# Designing an antibody against a tail fiber assembly protein

The binder covers an acidic patch on a tail fiber assembly protein from Enterobacteriaceae: a short loop and the helices on either side, with carboxylates scattered among small nonpolar side chains. This document describes computer predictions of structure and binding, with no laboratory measurements behind them.

Target sequence: MEGQSNGKVISSDEKGWPILVNPPELTQEQLMTEAENNKNNLLDIAAREIAPLQDAVDLEDATNEEVSKLKEWRQYRVALNRIDLSSAPAIEWPKTPY

Starting antibody Fv: VH: EVQLVESGGDLVKPGGSLKLSCAASRFTISDASMSWVRQTPDKRLEWVATIRIRGGYTYYPDSVKGRFTISRDNAKNTLYLQMSSLRSEDTAMYYCARIQNLALYYWGQGTSVTVSS VL: DVVMTQTPLSLPVSLGDQASISCRSSQSLLSSIGITYLHWYLQKPGQSPKVLMYKGSNRASGVSDRFSGSGSGTDFTLKISRVEAEDLGVYFCSQSIQYPRTFGAGTKLELK

Modelled complex:
């Protein structure tokens, strides 16, 4: 099924003979789905980083640095939620605040 | 009102192990950040551990890191401090405390640990 | 680590005196949003420490208004307007701005 390593796939010419062609380009819908999956992954990471920081702030146990990091992660989550997926694949992803 | 009662303090030899308990009443221990603080014979206070409400988030100073483990049993409403590789400088009165308003707001009565040959 | 320095280490008083205890930190305890990460504790003779003041100037529940806390960034003062017998003991300042939480060495308030 798979051709050699230059990324081509086997297809057929009009007479049924095998030929190597470039793979089909992703549709806009497929590009938007890939972007949505990436966005959801980044939102999951943000949620995991935010939860313990939010707990510490809510219980008044957070250090000064934890308060600042919570703000950075929340701003990041806001930016992610504002992304226009219809711009895929030309999306400018916000910088993860590690 | 909030009550915290420590127990399990003892005389142990260097290199030994000891597990302290802190029974909490009139609040749910899993709803608060909890700490252990010790007072050494010279009367100085030293923070030794904190556990946050989300499991796996524990904090220690370098003096006890790797030797002490803070934990809790939510069903028994009890906080623990497992101490190992004990040294003479670990001799102290050990208090549990509940954090509120950024402060160590409620303290127990303490349990005495002596590490001596 | 944030170093907390208390002065004096011993403060002899007569009942009814005003008393003033100083605490100095090696770095600012004031955040950009106005939170002060300084707390005061009182340990009366034979007792465990108890919270006295939190976030610089806030009195804990049940603490007399004879106690007031003030300060700016690295220099903090606890004042007692009229010392009473139940005020005797050791006063500790502490910071929670970063780990490890650290304490001053204490100021013993005692009768002359």

Numbering runs sequentially along each chain, and antibody residues are labelled heavy or light.

At the outset, the target's loop residue Asp61 is surrounded by heavy Ser33, Arg52, Ile99 and Leu102 and by light Arg101. Heavy CDR-H2 lies along the helix before the loop, while the light chain meets the target's Thr63 and Asn64. Each design is made from the best one so far, called the template, and compared with it.

## Heavy N101Q + heavy L102V + light Q98N

What do three conservative swaps in the third CDRs do? Predicted affinity falls sharply. Heavy Leu102 rests against the target's Glu60 and Asp61, and a shorter valine may not cover them; the other two positions only graze the loop. The model cannot place this design reliably, so the cause is uncertain.

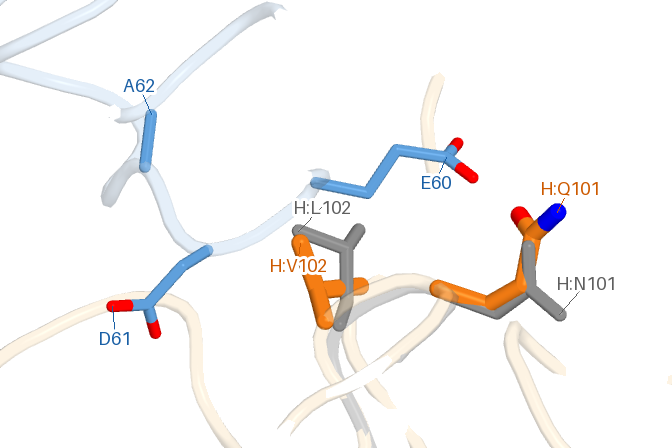
Heavy L102V and N101Q overlaid on the template's pose near target Glu60, Asp61 and Ala62, with old side chains gray, new ones orange and the target blue. Only one of the repeated predictions is pictured each time, with dashes for its possible hydrogen bonds; some don't hold up in repeat predictions, and the text doesn't count them.

## Heavy N101D + light S31G

How does an added acid in CDR-H3 fare alongside a glycine in CDR-L1? The design is far less likely to bind, by the model. Heavy Asn101 sits beside the target's Glu60, which could repel an aspartate. Light Ser31 only brushes the target's Asn64, though glycine might loosen its loop. No dependable pose emerges.

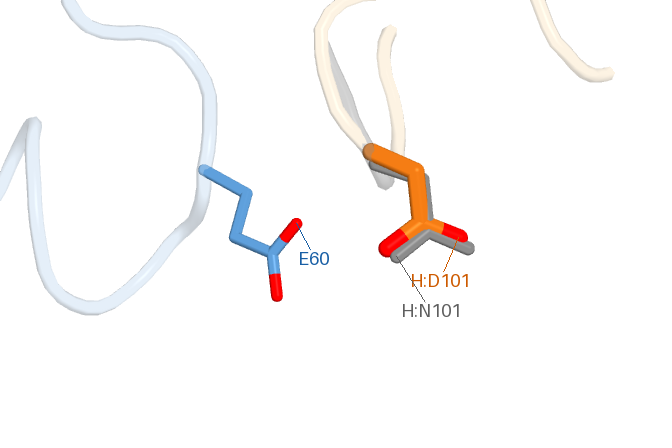
Heavy N101D beside target Glu60.

## Heavy R52S + heavy R54D + light Y37L

What if both arginines and a light-chain tyrosine are replaced? The design comes out far behind in the prediction, without a settled pose. Heavy Arg52 forms salt bridges with the target's Asp61 and Glu66, and heavy Arg54 with its Asp55. Serine and aspartate can supply none of these. The ring of light Tyr37, which meets the target's Thr63 and Asn64, also goes.

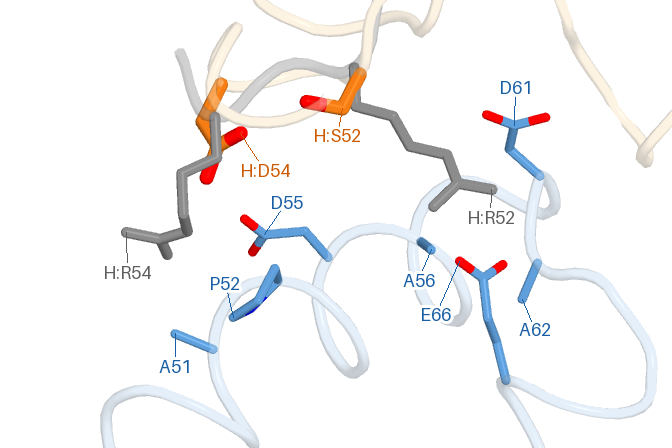
Heavy R52S and R54D overlaid on the template's pose near target Asp55, Asp61 and Glu66.

## Heavy R52S + heavy R54K + heavy L102G

And with lysine at heavy 54, serine at 52 and glycine at 102? Predicted affinity again drops steeply, and placement is unreliable. Lysine keeps a positive charge for the target's Asp55, but Asp61 plausibly suffers twice, losing both an arginine partner and its leucine cover.

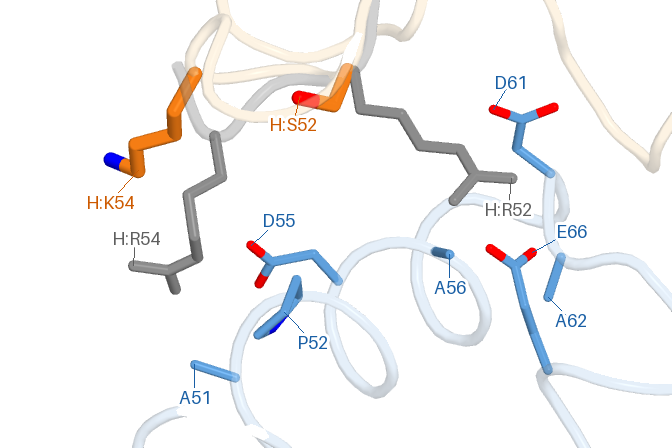
Heavy R52S and R54K overlaid on the template's pose near target Asp55, Asp61 and Glu66.

## Heavy R52E + light Y99S

What follows from a charge reversal and a trimmed aromatic? By the model, binding becomes much less likely. In the template's pose, heavy Glu52 would face two target acids, Asp61 and Glu66, and light Ser99 would offer the target's Thr63 little surface. Either could explain why no convincing complex forms.

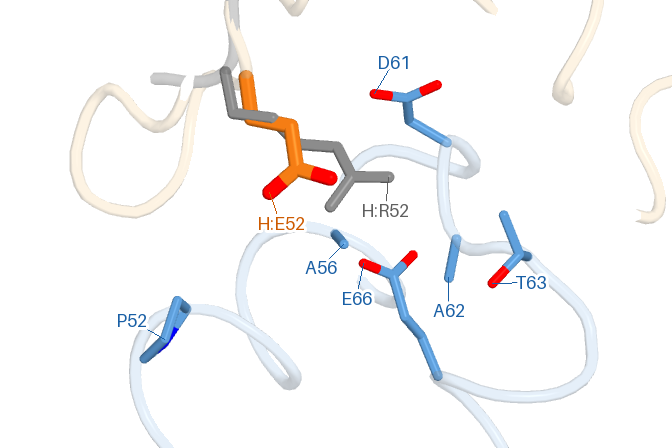
Heavy R52E overlaid on the template's pose near target Asp61 and Glu66.

## Heavy Y59F + light I33F + light Y99K

How do two phenylalanines and a lysine fare around the rim? They come out well behind in the prediction, with no trustworthy pose. Heavy Tyr59 and light Ile33 only skim the target's Glu66 and Val67, respectively, while light Tyr99 leans on its Thr63. Lysine should suit an acidic surface, so charge alone does not explain this.

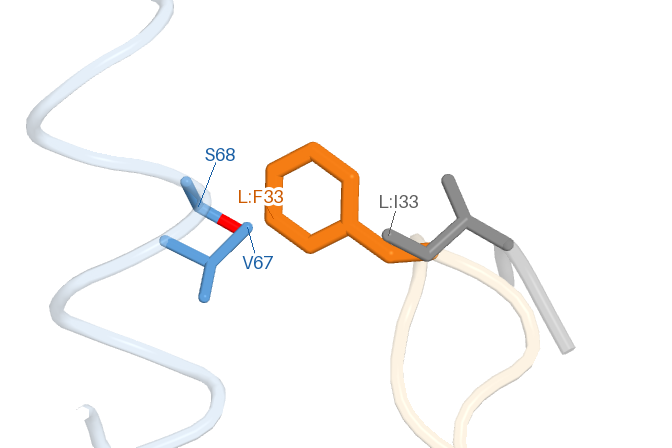
Light I33F overlaid on the template's pose near target Val67 and Ser68.

## Heavy S33N + heavy N101Y + light K55R

What happens when three side chains grow? Predicted affinity falls a long way, and the pose is unresolved. Heavy Ser33 hydrogen-bonds to the target's Asp61 in close quarters, where asparagine may not fit. Heavy Asn101 and light Lys55 both border the target's Glu60, so crowding there is also possible.

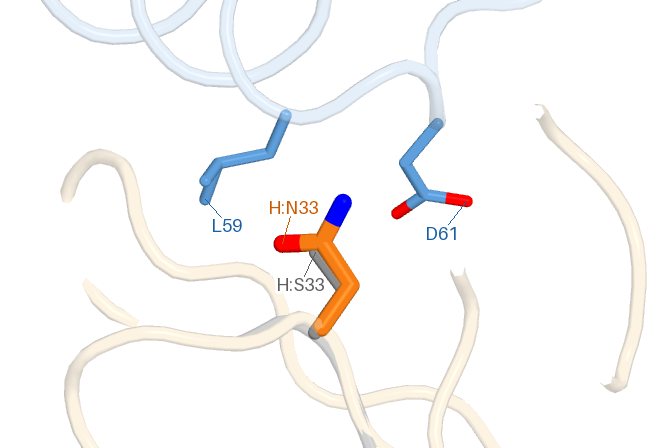
Heavy S33N overlaid on the template's pose near target Leu59 and Asp61.

## Heavy I53V + heavy Y57R + heavy L102P

What about two CDR-H2 mutations with a proline in CDR-H3? The design is much less likely to bind, by the model, which finds no firm placement. Heavy Leu102 makes a backbone hydrogen bond with the target's Glu60; proline lacks an amide hydrogen and restricts the backbone. The other mutations alter heavy Ile53, against the target's Asp55 and Leu59, and heavy Tyr57, against its Pro52.

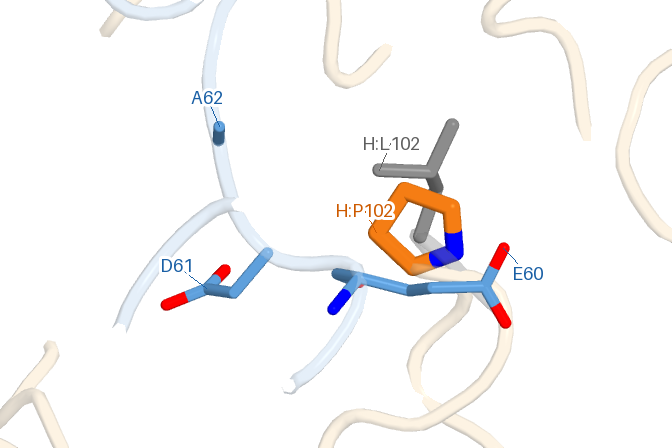
Heavy L102P overlaid on the template's pose near target Glu60, Asp61 and Ala62.

## Heavy R52H + heavy R54F

How do rings compare with the two arginines? They finish far behind in the prediction, with no reliable pose. Histidine is mostly neutral and phenylalanine uncharged, so the salt bridges to the target's Asp55, Asp61 and Glu66 are presumably lost.

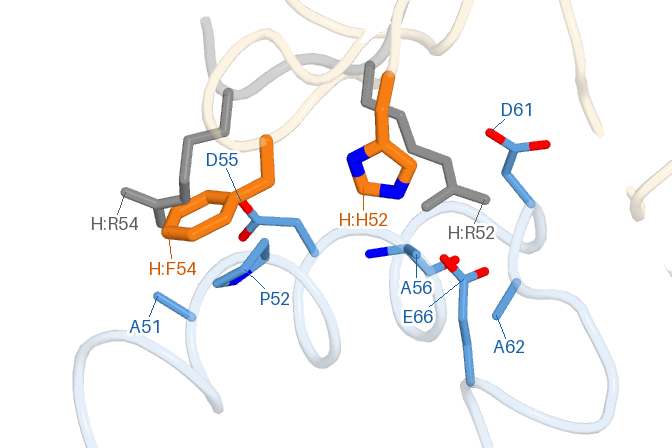
Heavy R52H and R54F overlaid on the template's pose near target Asp55, Asp61 and Glu66.

## Heavy I53F + heavy Y59D + heavy L102F

What do two new aromatics and an aspartate bring? Predicted affinity falls. Heavy Phe102 keeps the backbone bond to the target's Glu60 and extends to Ala62, and CDR-L1 gains contacts with the target's Asn64 and Val67. However, heavy Phe53 loses the target's Asp55, heavy Arg54 lifts off its Ala51 and Pro52, and heavy Asp59 makes no lasting contact. The CDR-H2 losses may outweigh the gains.

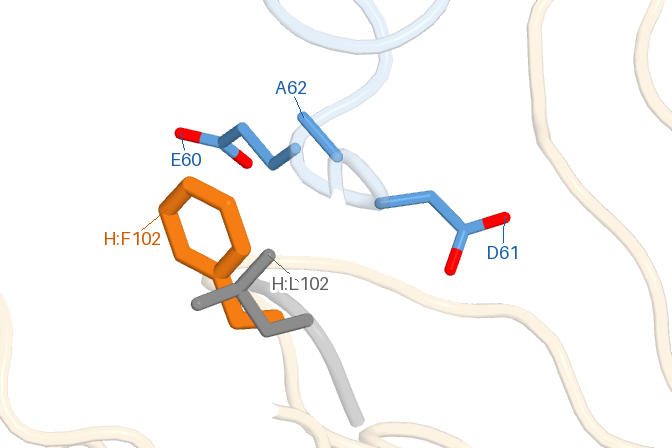
Heavy L102F with target Glu60, Asp61 and Ala62.

## Heavy I29L + heavy R52G + light I97L

Where do two leucine swaps and a glycine lead? To a design far less likely to bind, by the model, and with no clear pose. Heavy Ile29 is off the interface, and light Ile97 bonds to the target's Asn64 through backbone atoms that leucine shares. Removing the heavy Arg52 side chain is the likeliest cause.

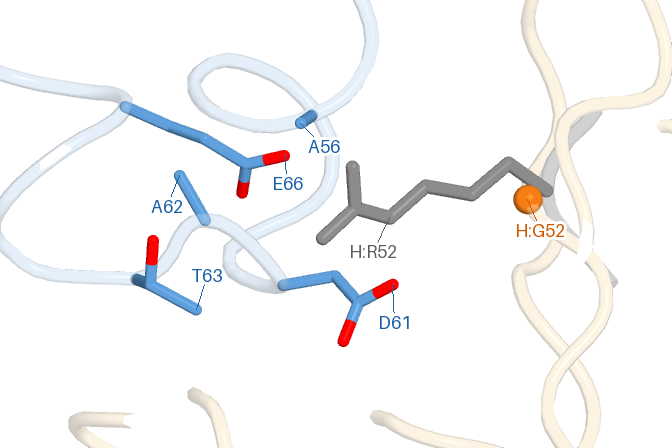
Heavy R52G overlaid on the template's pose near target Ala56, Asp61 and Glu66.

## Heavy Y59D + light I33F + light Y99K

What if the earlier light-chain pair joins an aspartate at heavy 59? The design comes out far behind in the prediction. Aspartate could repel the target's Glu66, but an earlier design containing it kept a pose, and this one does not. Suspicion falls on the light-chain pair, without separating its members.

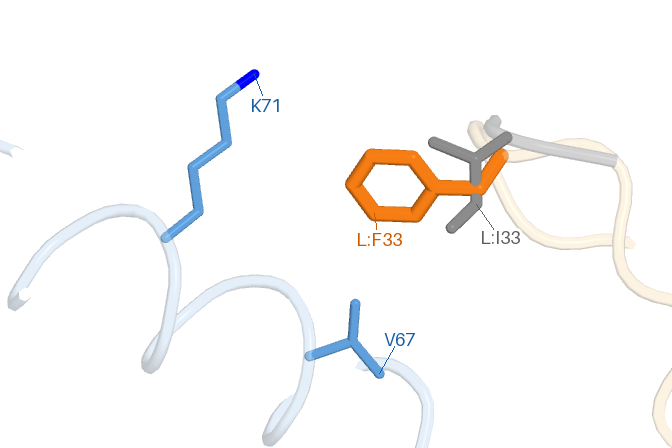
Light I33F overlaid on the template's pose near target Val67 and Lys71.

## Heavy L102Y + light I97V

How does a tyrosine in CDR-H3 combine with a valine in CDR-L3? Predicted affinity rises, and this design becomes the template. Heavy Tyr102 keeps leucine's contacts with the target's Glu60 and Asp61 and adds Ala62. Light Val97 preserves the backbone bond to the target's Asn64, and light Ile33 now settles against its Val67. The ring may cover the loop better, here without CDR-H2 losses, though neither mutation is tested alone.

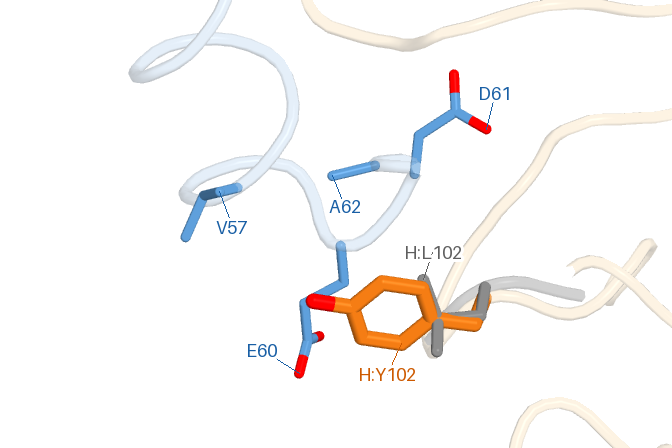
Heavy L102Y with target Val57, Glu60, Asp61 and Ala62.

## Light Y37M + light R101Y

What comes of moving a tyrosine out of one light-chain loop and into another? Binding is far less likely, by the model, and the pose becomes uncertain. Methionine replaces the ring beside the target's Thr63 and Asn64. Probably more important, tyrosine cannot reproduce the salt bridge from light Arg101 to the target's Asp61.

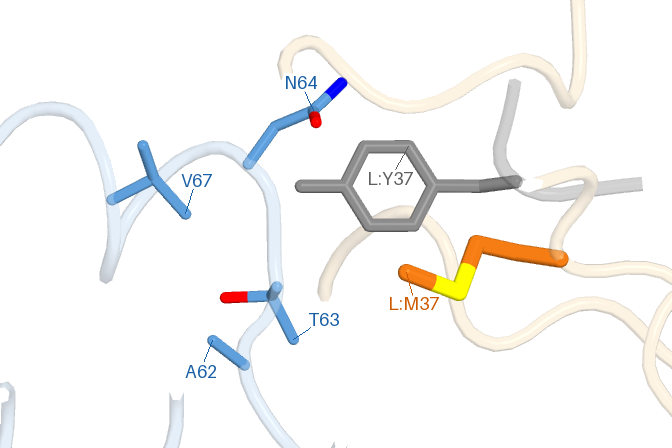
Light Y37M near target Thr63 and Asn64.

## Heavy I53T + light S32I

What if one isoleucine is removed and another introduced? Predicted affinity falls steeply. Heavy Thr53 keeps the target's Leu59 but loses Asp55, and heavy Arg54 again leaves the target's Ala51 and Pro52, as it does with phenylalanine at 53. Light Ile32 merely brushes the target's Asn64, Ser68 and Lys71, apparently offering little compensation.

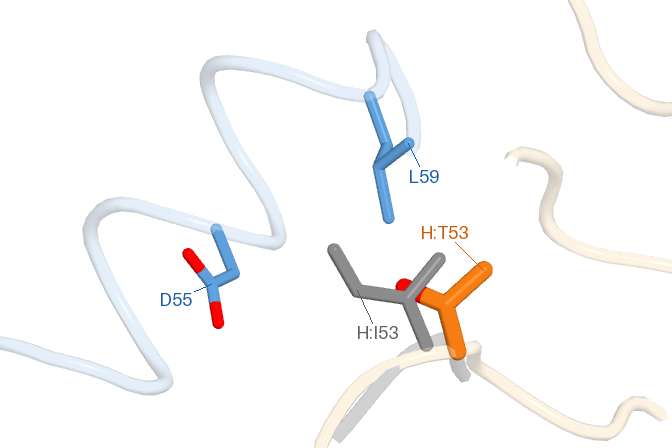
Heavy I53T with target Asp55 and Leu59.

## Heavy Y57W + heavy N101W

How do two tryptophans fare? They come out far behind in the prediction, with no credible placement. Heavy Tyr57 already lies against the target's Pro52, and heavy Asn101 borders its Glu60. Either site may lack room for the larger rings.

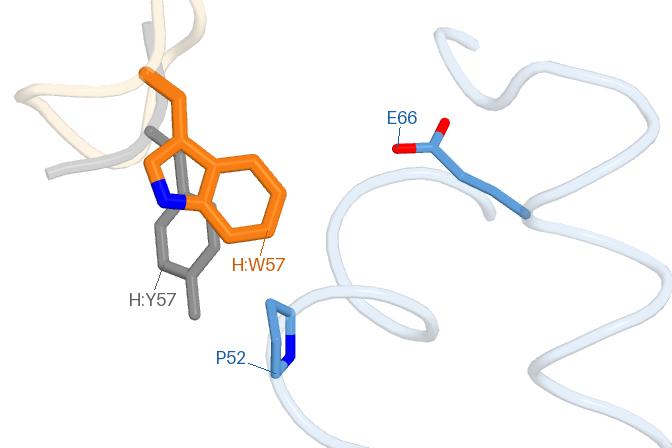
Heavy Y57W near target Pro52 and Glu66.

## Heavy G55L + light Y37N + light Y99R

What happens when a glycine grows and two tyrosines are replaced? The design is more likely to bind, by the model, and becomes the template. Where glycine made no lasting contact, heavy Leu55 covers the target's Ala51, Pro52 and Asp55. Light Arg99 retains the target's Thr63 and adds a salt bridge to Glu66. Lysine at this position appears only in designs that fall behind, perhaps because of its shorter reach or its companion mutations.

Light Asn37 and heavy Ile53 drop out of the interface, and heavy Arg54 leaves the target's Ala51. Meanwhile, heavy Ser33 and Arg52 pick up the target's Leu59, and light Ser31 its Asn64. The new contacts seem to outweigh the losses, but no single mutation can take the credit.

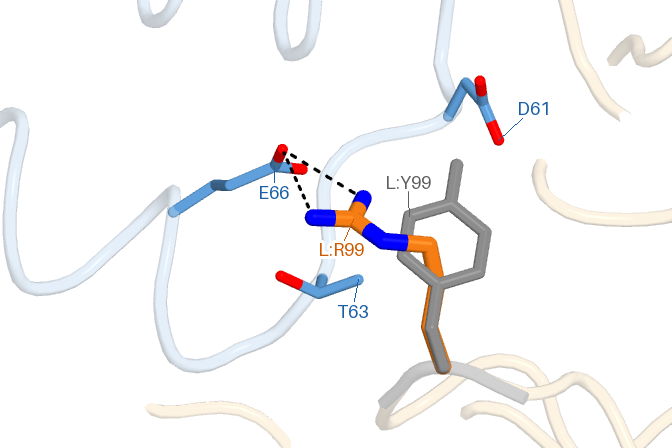
Light Y99R with target Asp61, Thr63 and Glu66.

## Heavy R52K + heavy Q100F

What does a charge-preserving swap do alongside a new phenylalanine? Predicted affinity falls sharply, leaving no dependable pose. Heavy Arg52 now touches the target's Ala56 and Leu59, bonds to the Asp61 backbone and bridges Asp61 and Glu66. Lysine's single amino group may be unable to do all this. Phenylalanine, replacing a glutamine at the edge of the target's Glu60, could also contribute.

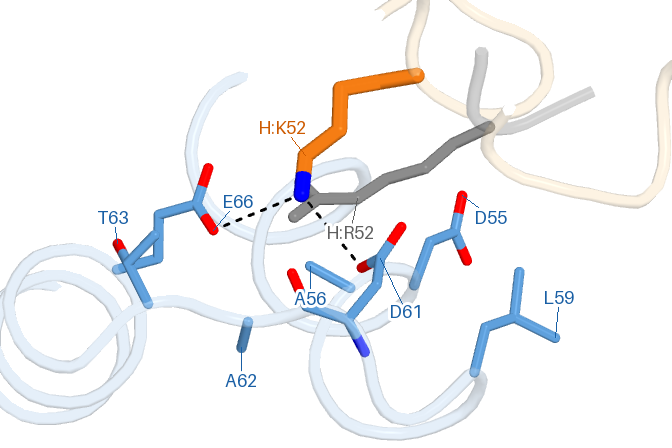
Heavy R52K near target Leu59, Asp61 and Glu66.

## The resulting design

The best design carries heavy G55L + heavy L102Y + light Y37N + light I97V + light Y99R. It comes out far ahead of the start in the prediction, with a confidently modelled interface.

Final sequence: VH: EVQLVESGGDLVKPGGSLKLSCAASRFTISDASMSWVRQTPDKRLEWVATIRIRLGYTYYPDSVKGRFTISRDNAKNTLYLQMSSLRSEDTAMYYCARIQNYALYYWGQGTSVTVSS VL: DVVMTQTPLSLPVSLGDQASISCRSSQSLLSSIGITNLHWYLQKPGQSPKVLMYKGSNRASGVSDRFSGSGSGTDFTLKISRVEAEDLGVYFCSQSVQRPRTFGAGTKLELK

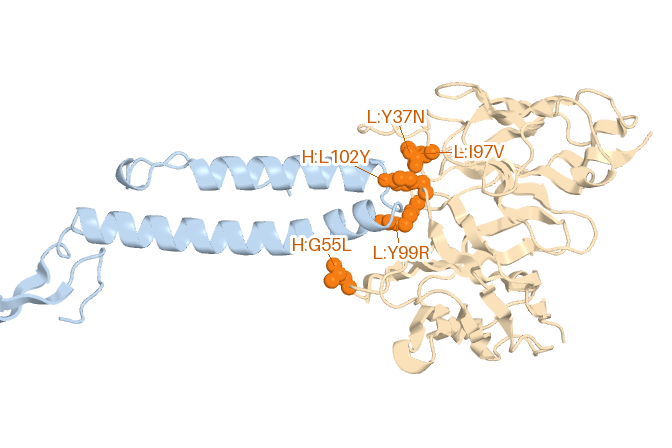
The final complex, with the target pale blue, the antibody pale orange and the mutated side chains as orange spheres.

## What this target wants

The predictions favor arginines facing the target's acids: heavy 52 for Asp61 and Glu66, heavy 54 for Asp55, light 101 for Asp61 and light 99 for Glu66. A small hydrogen-bonding serine at heavy 33 and an isoleucine at heavy 99 complete the pocket for Asp61.

Around these charges, they favor well-fitted cover: tyrosine at heavy 102 over the target's loop, leucine at heavy 55 and tyrosine at heavy 57 on the preceding helix, and isoleucine at light 33 against the target's Val67. Heavy 102 and light 97 also provide backbone bonds to the target's Glu60 and Asn64, respectively.

The predictions disfavor replacing heavy Arg52, even with lysine, putting acids near this acidic patch, placing small residues or proline at heavy 102, and changing heavy Asn101. Since every design combines mutations, these preferences remain inferences about individual positions.